# Fitting a nanobody to a crAss001_48 related protein

The surface this nanobody covers is mostly helical, with leucine and isoleucine side chains lying among polar and charged ones. It belongs to a crAss001_48 related protein from Yersiniaceae.

Target sequence: MMEPHVKRVVCEREELAKKCDALLIFLSGDVFLSLPKEKKDLLHEQYALMRDYLNILDRRLALESRN

Starting nanobody (VHH) sequence: EVQLVESGGGVVQPGGSLRLSCAASGFTISDYVMYWYRQAAGIERELIASINGGGFIYYVKSVKGRFTISRDNSENTMYLQMNSLRAEDTGLYYCAKSGINRGGRKTTPSGSVDYWGQGTLVTVSS

Predicted structure:
Amino acid sequence: MMEPHVKRVVCEREELAKKCDALLIFLSGDVFLSLPKEKKDLLHEQYALMRDYLNILDRRLALESRN
Amino acid sequence: EVQLVESGGGVVQPGGSLRLSCAASGFTISDYVMYWYRQAAGIERELIASINGGGFIYYVKSVKGRFTISRDNSENTMYLQMNSLRAEDTGLYYCAKSGINRGGRKTTPSGSVDYWGQGTLVTVSS
């Protein structure tokens, strides 16, 4: 049985994972490649931050499966 | 049929280097996000590096500066060059393929990892 706060972490993790996947795909496309360098750099930084957050959420969920 | 075959694992001393390979068949690696994960004993698999279809690379903080992901599209093979290895890098290293291609088409409902390799063992021991 999952505690309500753990359910919220699972939901947030799933939503963030979808956003990470979508951004990563955008970063490989022609629209992205046509952007000014400054915008490209910020989008790469945004992805790295989002991925780091996702990794933390996964680590939090791993602690919850501890017996 | 999709297959991912890792190789290059072994036993090395701290400070040493290894180069892992992931030979892919059944799909073109440059069309997908390709990942390296590792799993230490008793711990969940963790993402350590990725490379997308356009060549954008991500590393987790613990390996950034020490590991280098790359690919050879003509050989349909991804690599992980691991330098300055530490005891905590010991584990089973997997390559993985995304379930979404660079055009946005999904082969899994979420676009998450579609296929995993069998893994190659890296042991860093003093």

Every structure and binding outcome here is a computed prediction, with nothing measured at the bench. Each variant is made from, and compared with, the parent sequence, meaning the best design so far. Mutations are always in the binder, and numbering runs sequentially along each chain, not by an antibody scheme.

## 1. G54S+F56L

Is G54S+F56L something I'd regret ordering?

Probably; predicted binding gets worse. In CDR2, a flexible glycine becomes serine and an aromatic ring gives way to leucine. Neither design has a reliable placement on the target, so contacts cannot explain the drop.

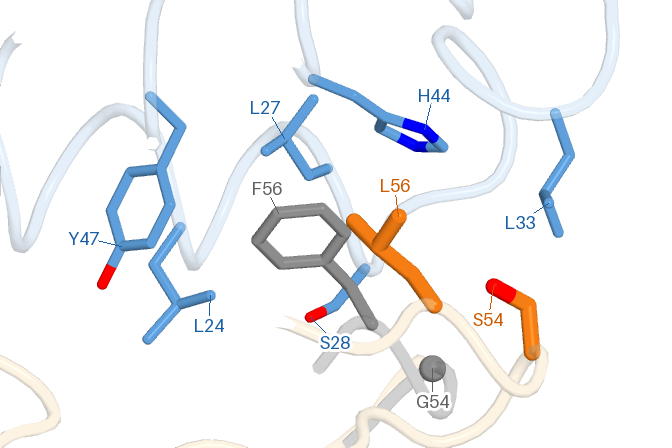
G54S+F56L near target L24, L27, S28, L33, H44 and Y47, with old side chains gray, new ones orange and target residues blue. Here and below, any dashes link polar atoms that lie close in one sampled model; the text follows the consensus of the predictions, so the two can differ.

## 2. G99S+G111S+V113L

If I introduce G99S+G111S+V113L, does binding go down?

Yes, it is predicted to drop. CDR3 loses two glycines and gains a larger aliphatic residue. That may restrict the loop, but the binding geometry is uncertain both before and after.

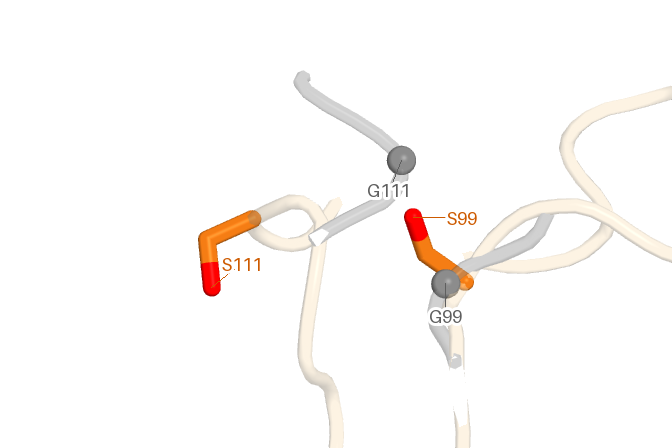
G99S and G111S, with the old binder laid onto the new pose.

## 3. F56R+Y58G+S110K

If the parent sequence acquires F56R+Y58G+S110K, which way does binding move?

Downward, by prediction. CDR2 gives up two aromatic rings, while CDR2 and CDR3 each gain a positive charge. With no trustworthy pose, the cause remains open.

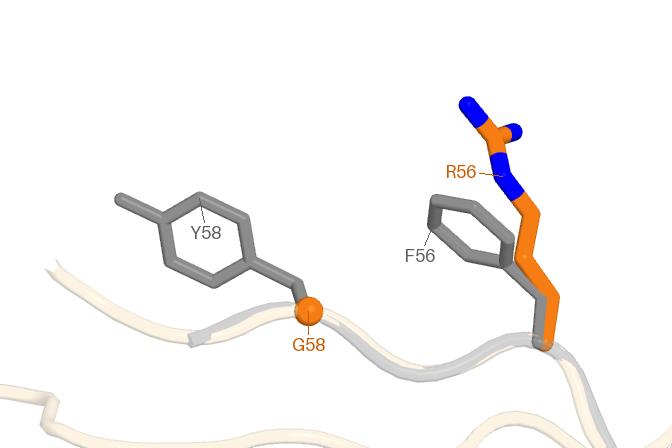
F56R and Y58G, with the old binder superimposed on the new pose.

## 4. F56N

Would I regret ordering F56N?

Probably; modelled binding weakens. A small polar amide replaces the hydrophobic ring. This single mutation suggests that phenylalanine is useful here, although neither model places it dependably.

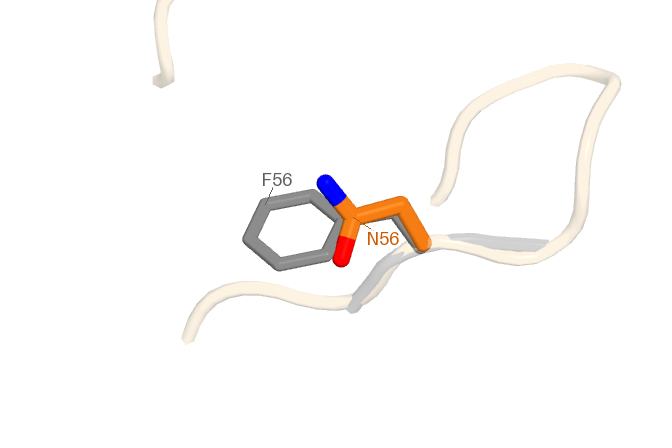
F56N, with the old binder overlaid on the new pose.

## 5. F56T

Does binding fall if I introduce F56T?

Yes, it falls in the prediction. Threonine is short, branched and polar, and it too fails to stand in for phenylalanine. The pose is still unresolved, and the starting design remains the parent sequence.

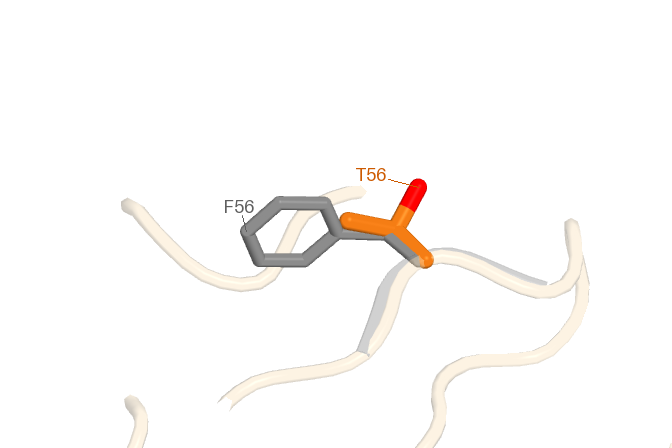
F56T, with the old binder aligned to the new pose.

## 6. N52L

Suppose the parent sequence acquires N52L: where does binding go?

Sharply upward, by prediction. With asparagine at this CDR2 position the binder has no settled placement; with leucine it docks, and L52 rests against target L24 and L27. The likely reason is that leucine can bury these hydrophobic side chains without the cost of stripping water from an amide. This variant becomes the parent sequence.

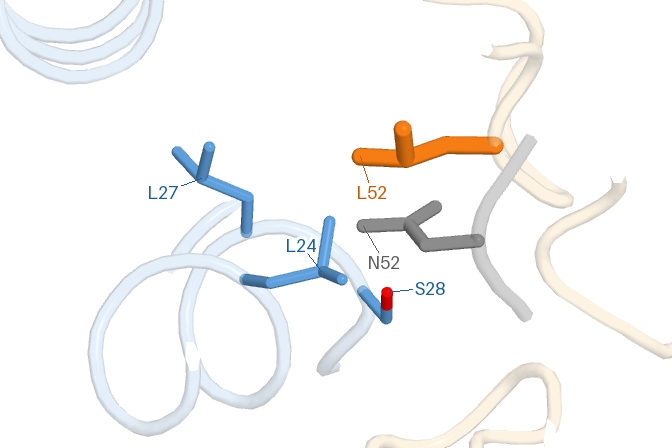
N52L with target L24, L27 and S28.

## 7. Y58P+G103A

Is Y58P+G103A an order I'd regret?

Probably; computed binding worsens. Binder Y58 lies against target A48 and R51 and hydrogen-bonds to D52 and N55. Proline, lacking the aromatic ring and hydroxyl, only grazes target H44. In CDR3, A103 loses glycine's faint contact with target S28 and G29.

The pose shifts, and although new contacts form, binder L52 leaves target L24 and L27 for S28. These losses plausibly explain the decline, but neither mutation is tested alone.

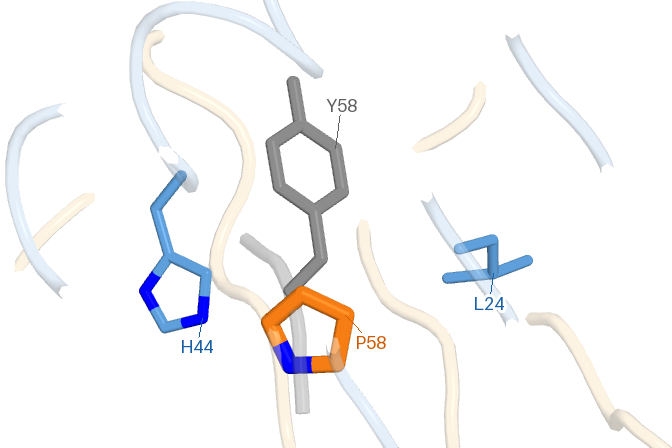
Y58P with target L24 and H44, the old binder laid onto the new pose.

## 8. N101S+K106I

So if I introduce N101S+K106I, does binding go down?

No, predicted binding rises. In CDR3, position 101 brushes target S28 and position 106 meets target I25, both before and after. Isoleucine probably suits that hydrophobic neighbor better than charged lysine does, though serine may also contribute. Both mutations are carried forward.

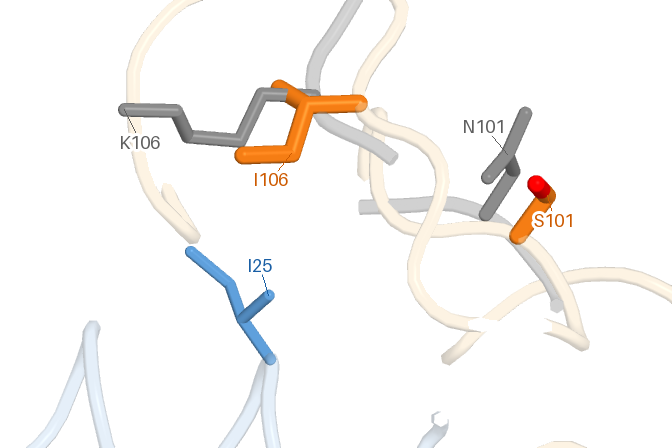
N101S+K106I with target I25.

## 9. V33W+G103H

Which direction does binding take if the parent sequence gains V33W+G103H?

Steeply downward, the model predicts. In the parent sequence, V33 of CDR1 touches target L24, and G103 makes a backbone-to-backbone hydrogen bond with target S28. The variant no longer docks convincingly. Tryptophan may be too large for valine's place, histidine may disturb a loop shape that glycine allows, or both.

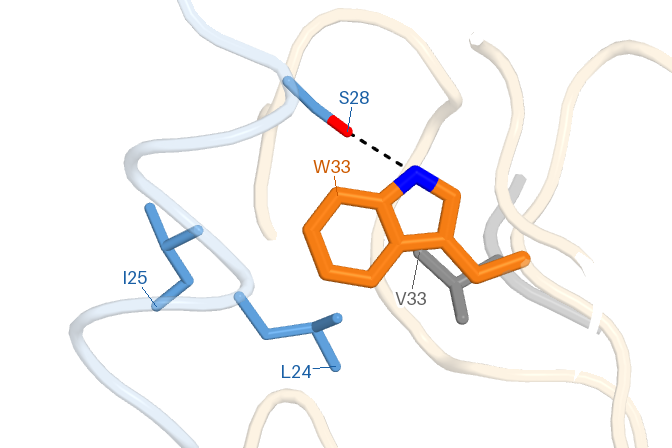
V33W with target L24, I25 and S28.

## 10. L52W+I106V

Would I be sorry to order L52W+I106V?

Probably; predicted binding is far worse. W52 keeps leucine's contacts with target L24 and L27 and also reaches Y47, while the shorter V106 loses hold of target I25. Either that loss or an awkward fit of the bulky ring could be responsible. Touching more residues does not guarantee a better fit.

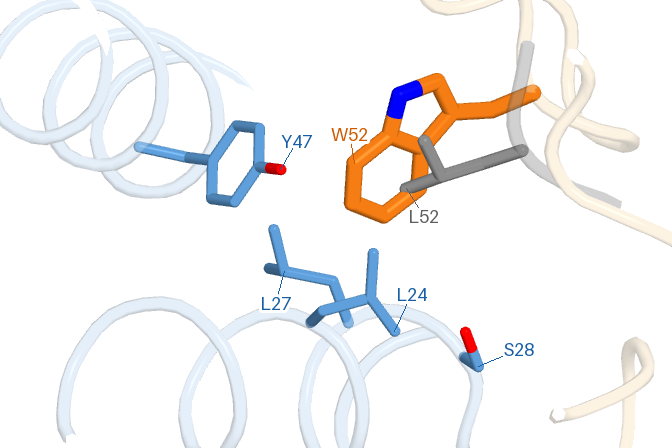
L52W with target L24, L27, S28 and Y47.

## 11. Y35L+Y58H+S110R

Does introducing Y35L+Y58H+S110R lower binding?

No, computed binding improves. Binder S110 has no lasting partner, whereas R110 lies along target K18 and D21 and forms a salt bridge with D21, despite the nearby positive charge of K18. H58 trades tyrosine's partners for target H44 and Y47, hydrogen-bonding to H44. In CDR1, L35 gives up a marginal contact with target L24.

The pose shifts: binder V33 eases off target L24, while binder E46, L47 and K61 engage target N55, R51 and D52, respectively. The salt bridge is an attractive explanation, but its share cannot be separated. All three mutations enter the parent sequence.

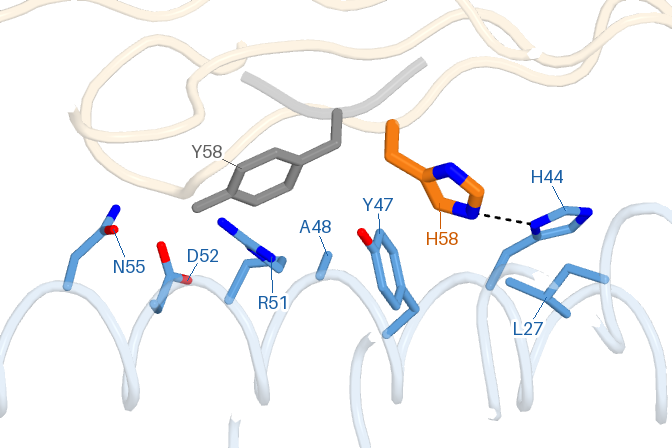
Y58H with target L27, H44, Y47, A48, R51, D52 and N55.

## 12. G53I

If the parent sequence picks up G53I, which way does binding move?

Downward, in the model. Glycine makes no regular contact here, and isoleucine only skims target S28. Meanwhile binder H58 loses its hydrogen bond and packing with target H44. In this setting, that loss seems to outweigh both the new touch and the easing of charge crowding between binder R110 and target K18.

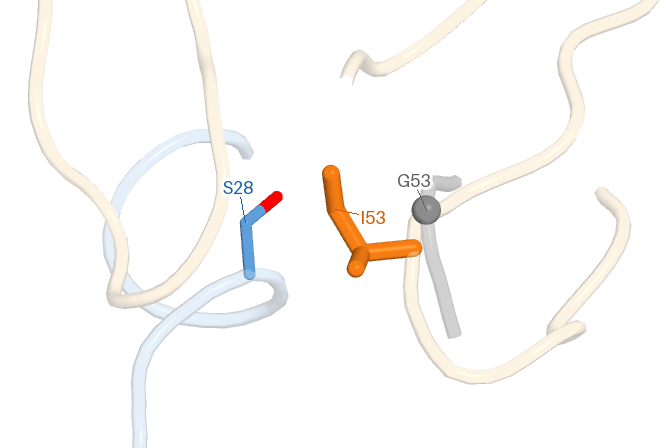
G53I with target S28.

## 13. I106F

Is I106F something I'd regret, binding-wise?

Probably; predicted binding drops a long way. Phenylalanine still meets target I25, and binder V33 regains target L24, but binder R110 no longer nestles against target K18 and D21. The larger ring appears to keep its own contact at the expense of another part of CDR3.

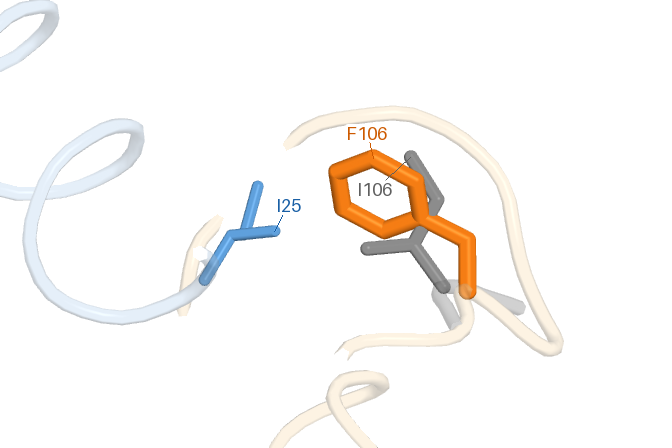
I106F with target I25.

## 14. V33L+H58R

If I make V33L+H58R, does binding go down?

Yes, it is predicted to fall heavily. Binder V33 sits lightly against target L24 and S28, and H58 engages target H44 and Y47; after mutation, no reliable pose remains. Leucine may crowd the interface, or arginine may be repelled by target R51, but there are no contacts to judge by.

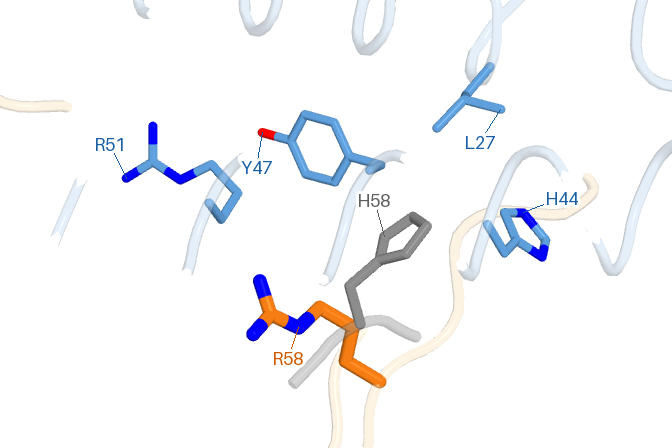
H58R with target L27, H44, Y47 and R51.

## 15. H58Y+I100V

Where does binding head if the parent sequence acquires H58Y+I100V?

Downward, by computation. Y58 exchanges target H44 and Y47 for A48 and R51, with a hydrogen bond to D52. As the pose shifts, binder V33 regains target L24, while E46, L47 and K61 lose the contacts gained in variant 11. V100 still touches target L24 and I25, but with one carbon fewer it may cover them less well. The two effects are confounded.

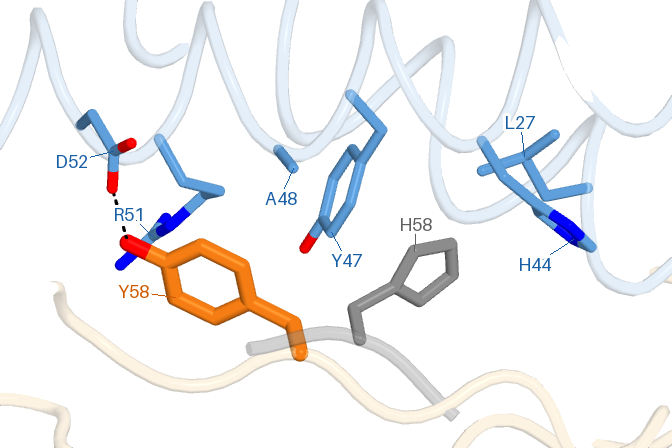
H58Y with target L27, H44, Y47, A48, R51 and D52.

## 16. F56N+G103E

Would ordering F56N+G103E leave me with regrets?

Probably; expected binding is weaker. N56 still contacts target H44, though it offers less surface than phenylalanine. E103 loses glycine's backbone hydrogen bond to target S28 and merely brushes S28 and G29. Both could hurt, and F56N alone is also unfavorable in variant 4.

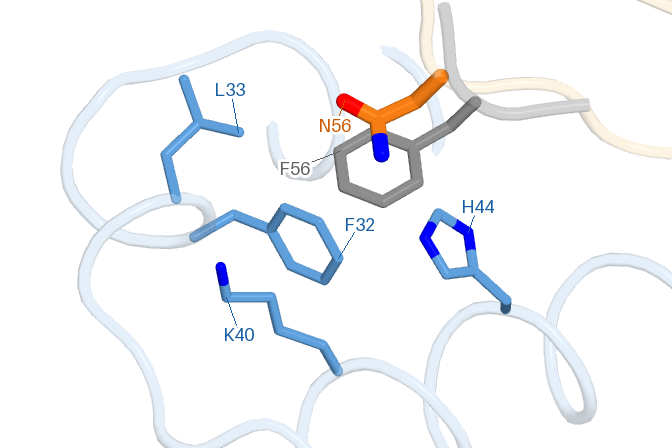
F56N with target F32, L33, K40 and H44.

## 17. S101Y+R110L

Does binding decline if I introduce S101Y+R110L?

Yes, modelled binding declines. Y101 loses serine's slight contact with target S28. L110 cannot form arginine's salt bridge with target D21 and only grazes D21 and I25. This supports a role for the charge pair, though the tyrosine may share the blame.

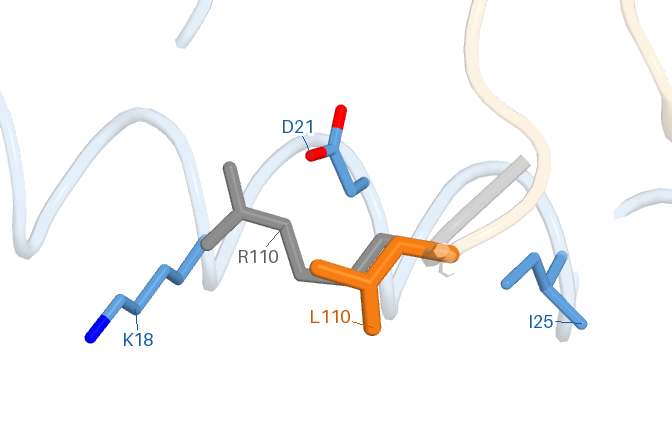
R110L with target K18, D21 and I25.

## 18. G53I+H58Y

Suppose the parent sequence takes on G53I+H58Y: which way does binding move?

Upward, the model predicts. I53 sits against target S28, where glycine has no steady contact. Y58 leaves histidine's partners, target H44 and Y47, to lie on A48 and R51 and hydrogen-bond to both D52 and N55. In the shifted pose, binder V33 regains target L24, and binder K61 swaps its backbone hydrogen bond with target D52 for packing. Binder E46 and L47 release target N55 and R51.

G53I is unfavorable alone, as is H58Y alongside I100V. A reasonable inference is that tyrosine favors a pose in which I53 fits. Both mutations are kept.

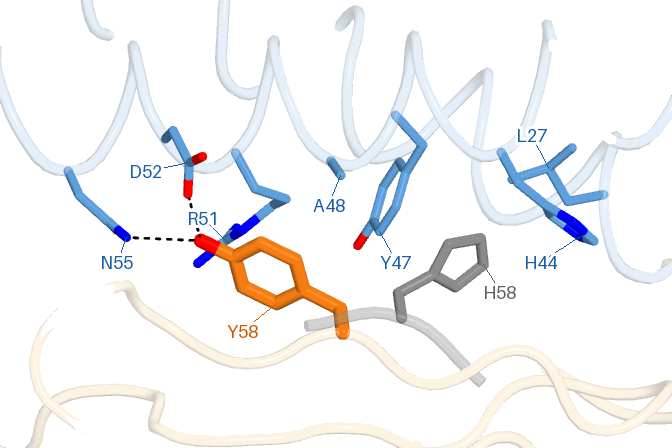
H58Y with target L27, H44, Y47, A48, R51, D52 and N55.

## What this target wants from a binder

Variant 18 is the best design overall, with a confidently modelled interface and far better predicted binding than the start. It carries Y35L+N52L+G53I+N101S+K106I+S110R, with position 58 back at its original tyrosine.

Final sequence: EVQLVESGGGVVQPGGSLRLSCAASGFTISDYVMLWYRQAAGIERELIASILIGGFIYYVKSVKGRFTISRDNSENTMYLQMNSLRAEDTGLYYCAKSGISRGGRITTPRGSVDYWGQGTLVTVSS

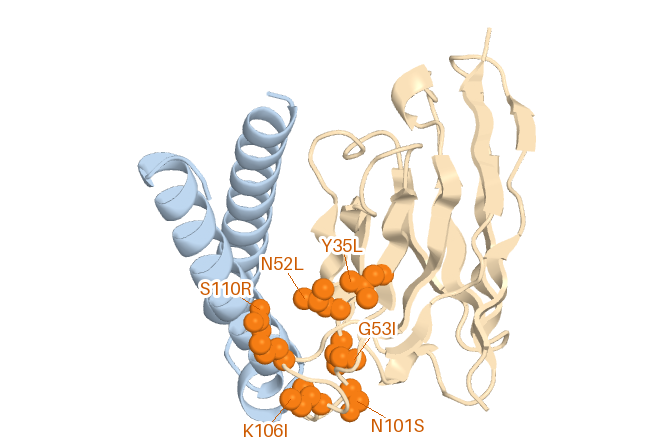
The final complex, with the target pale blue, the binder pale orange and side chains that differ from the start as orange spheres.

The predictions favor medium-sized aliphatic side chains over the target's hydrophobic patch. Binder L52, the clearest single gain, covers target L24 and L27. Binder V33 meets target L24, I100 spans target L24 and I25, and I106 rests on target I25.

Around that patch, they favor aromatic and polar contacts. Binder F56 lies against target H44, and Y58 hydrogen-bonds to target D52 and N55, best when accompanied by I53 against target S28. Framework K61 also touches target D52. Binder glycines 103 and 104 bond to the backbone of target S28, and R110 supplies a positive partner for target D21.

The predictions disfavor small polar residues at binder position 56 and phenylalanine at 106. Enlarging V33, putting tryptophan at 52, shortening I100 or I106, replacing G103 or R110, and placing glycine, proline or arginine at 58 also look best avoided, although that evidence comes only from combined mutations.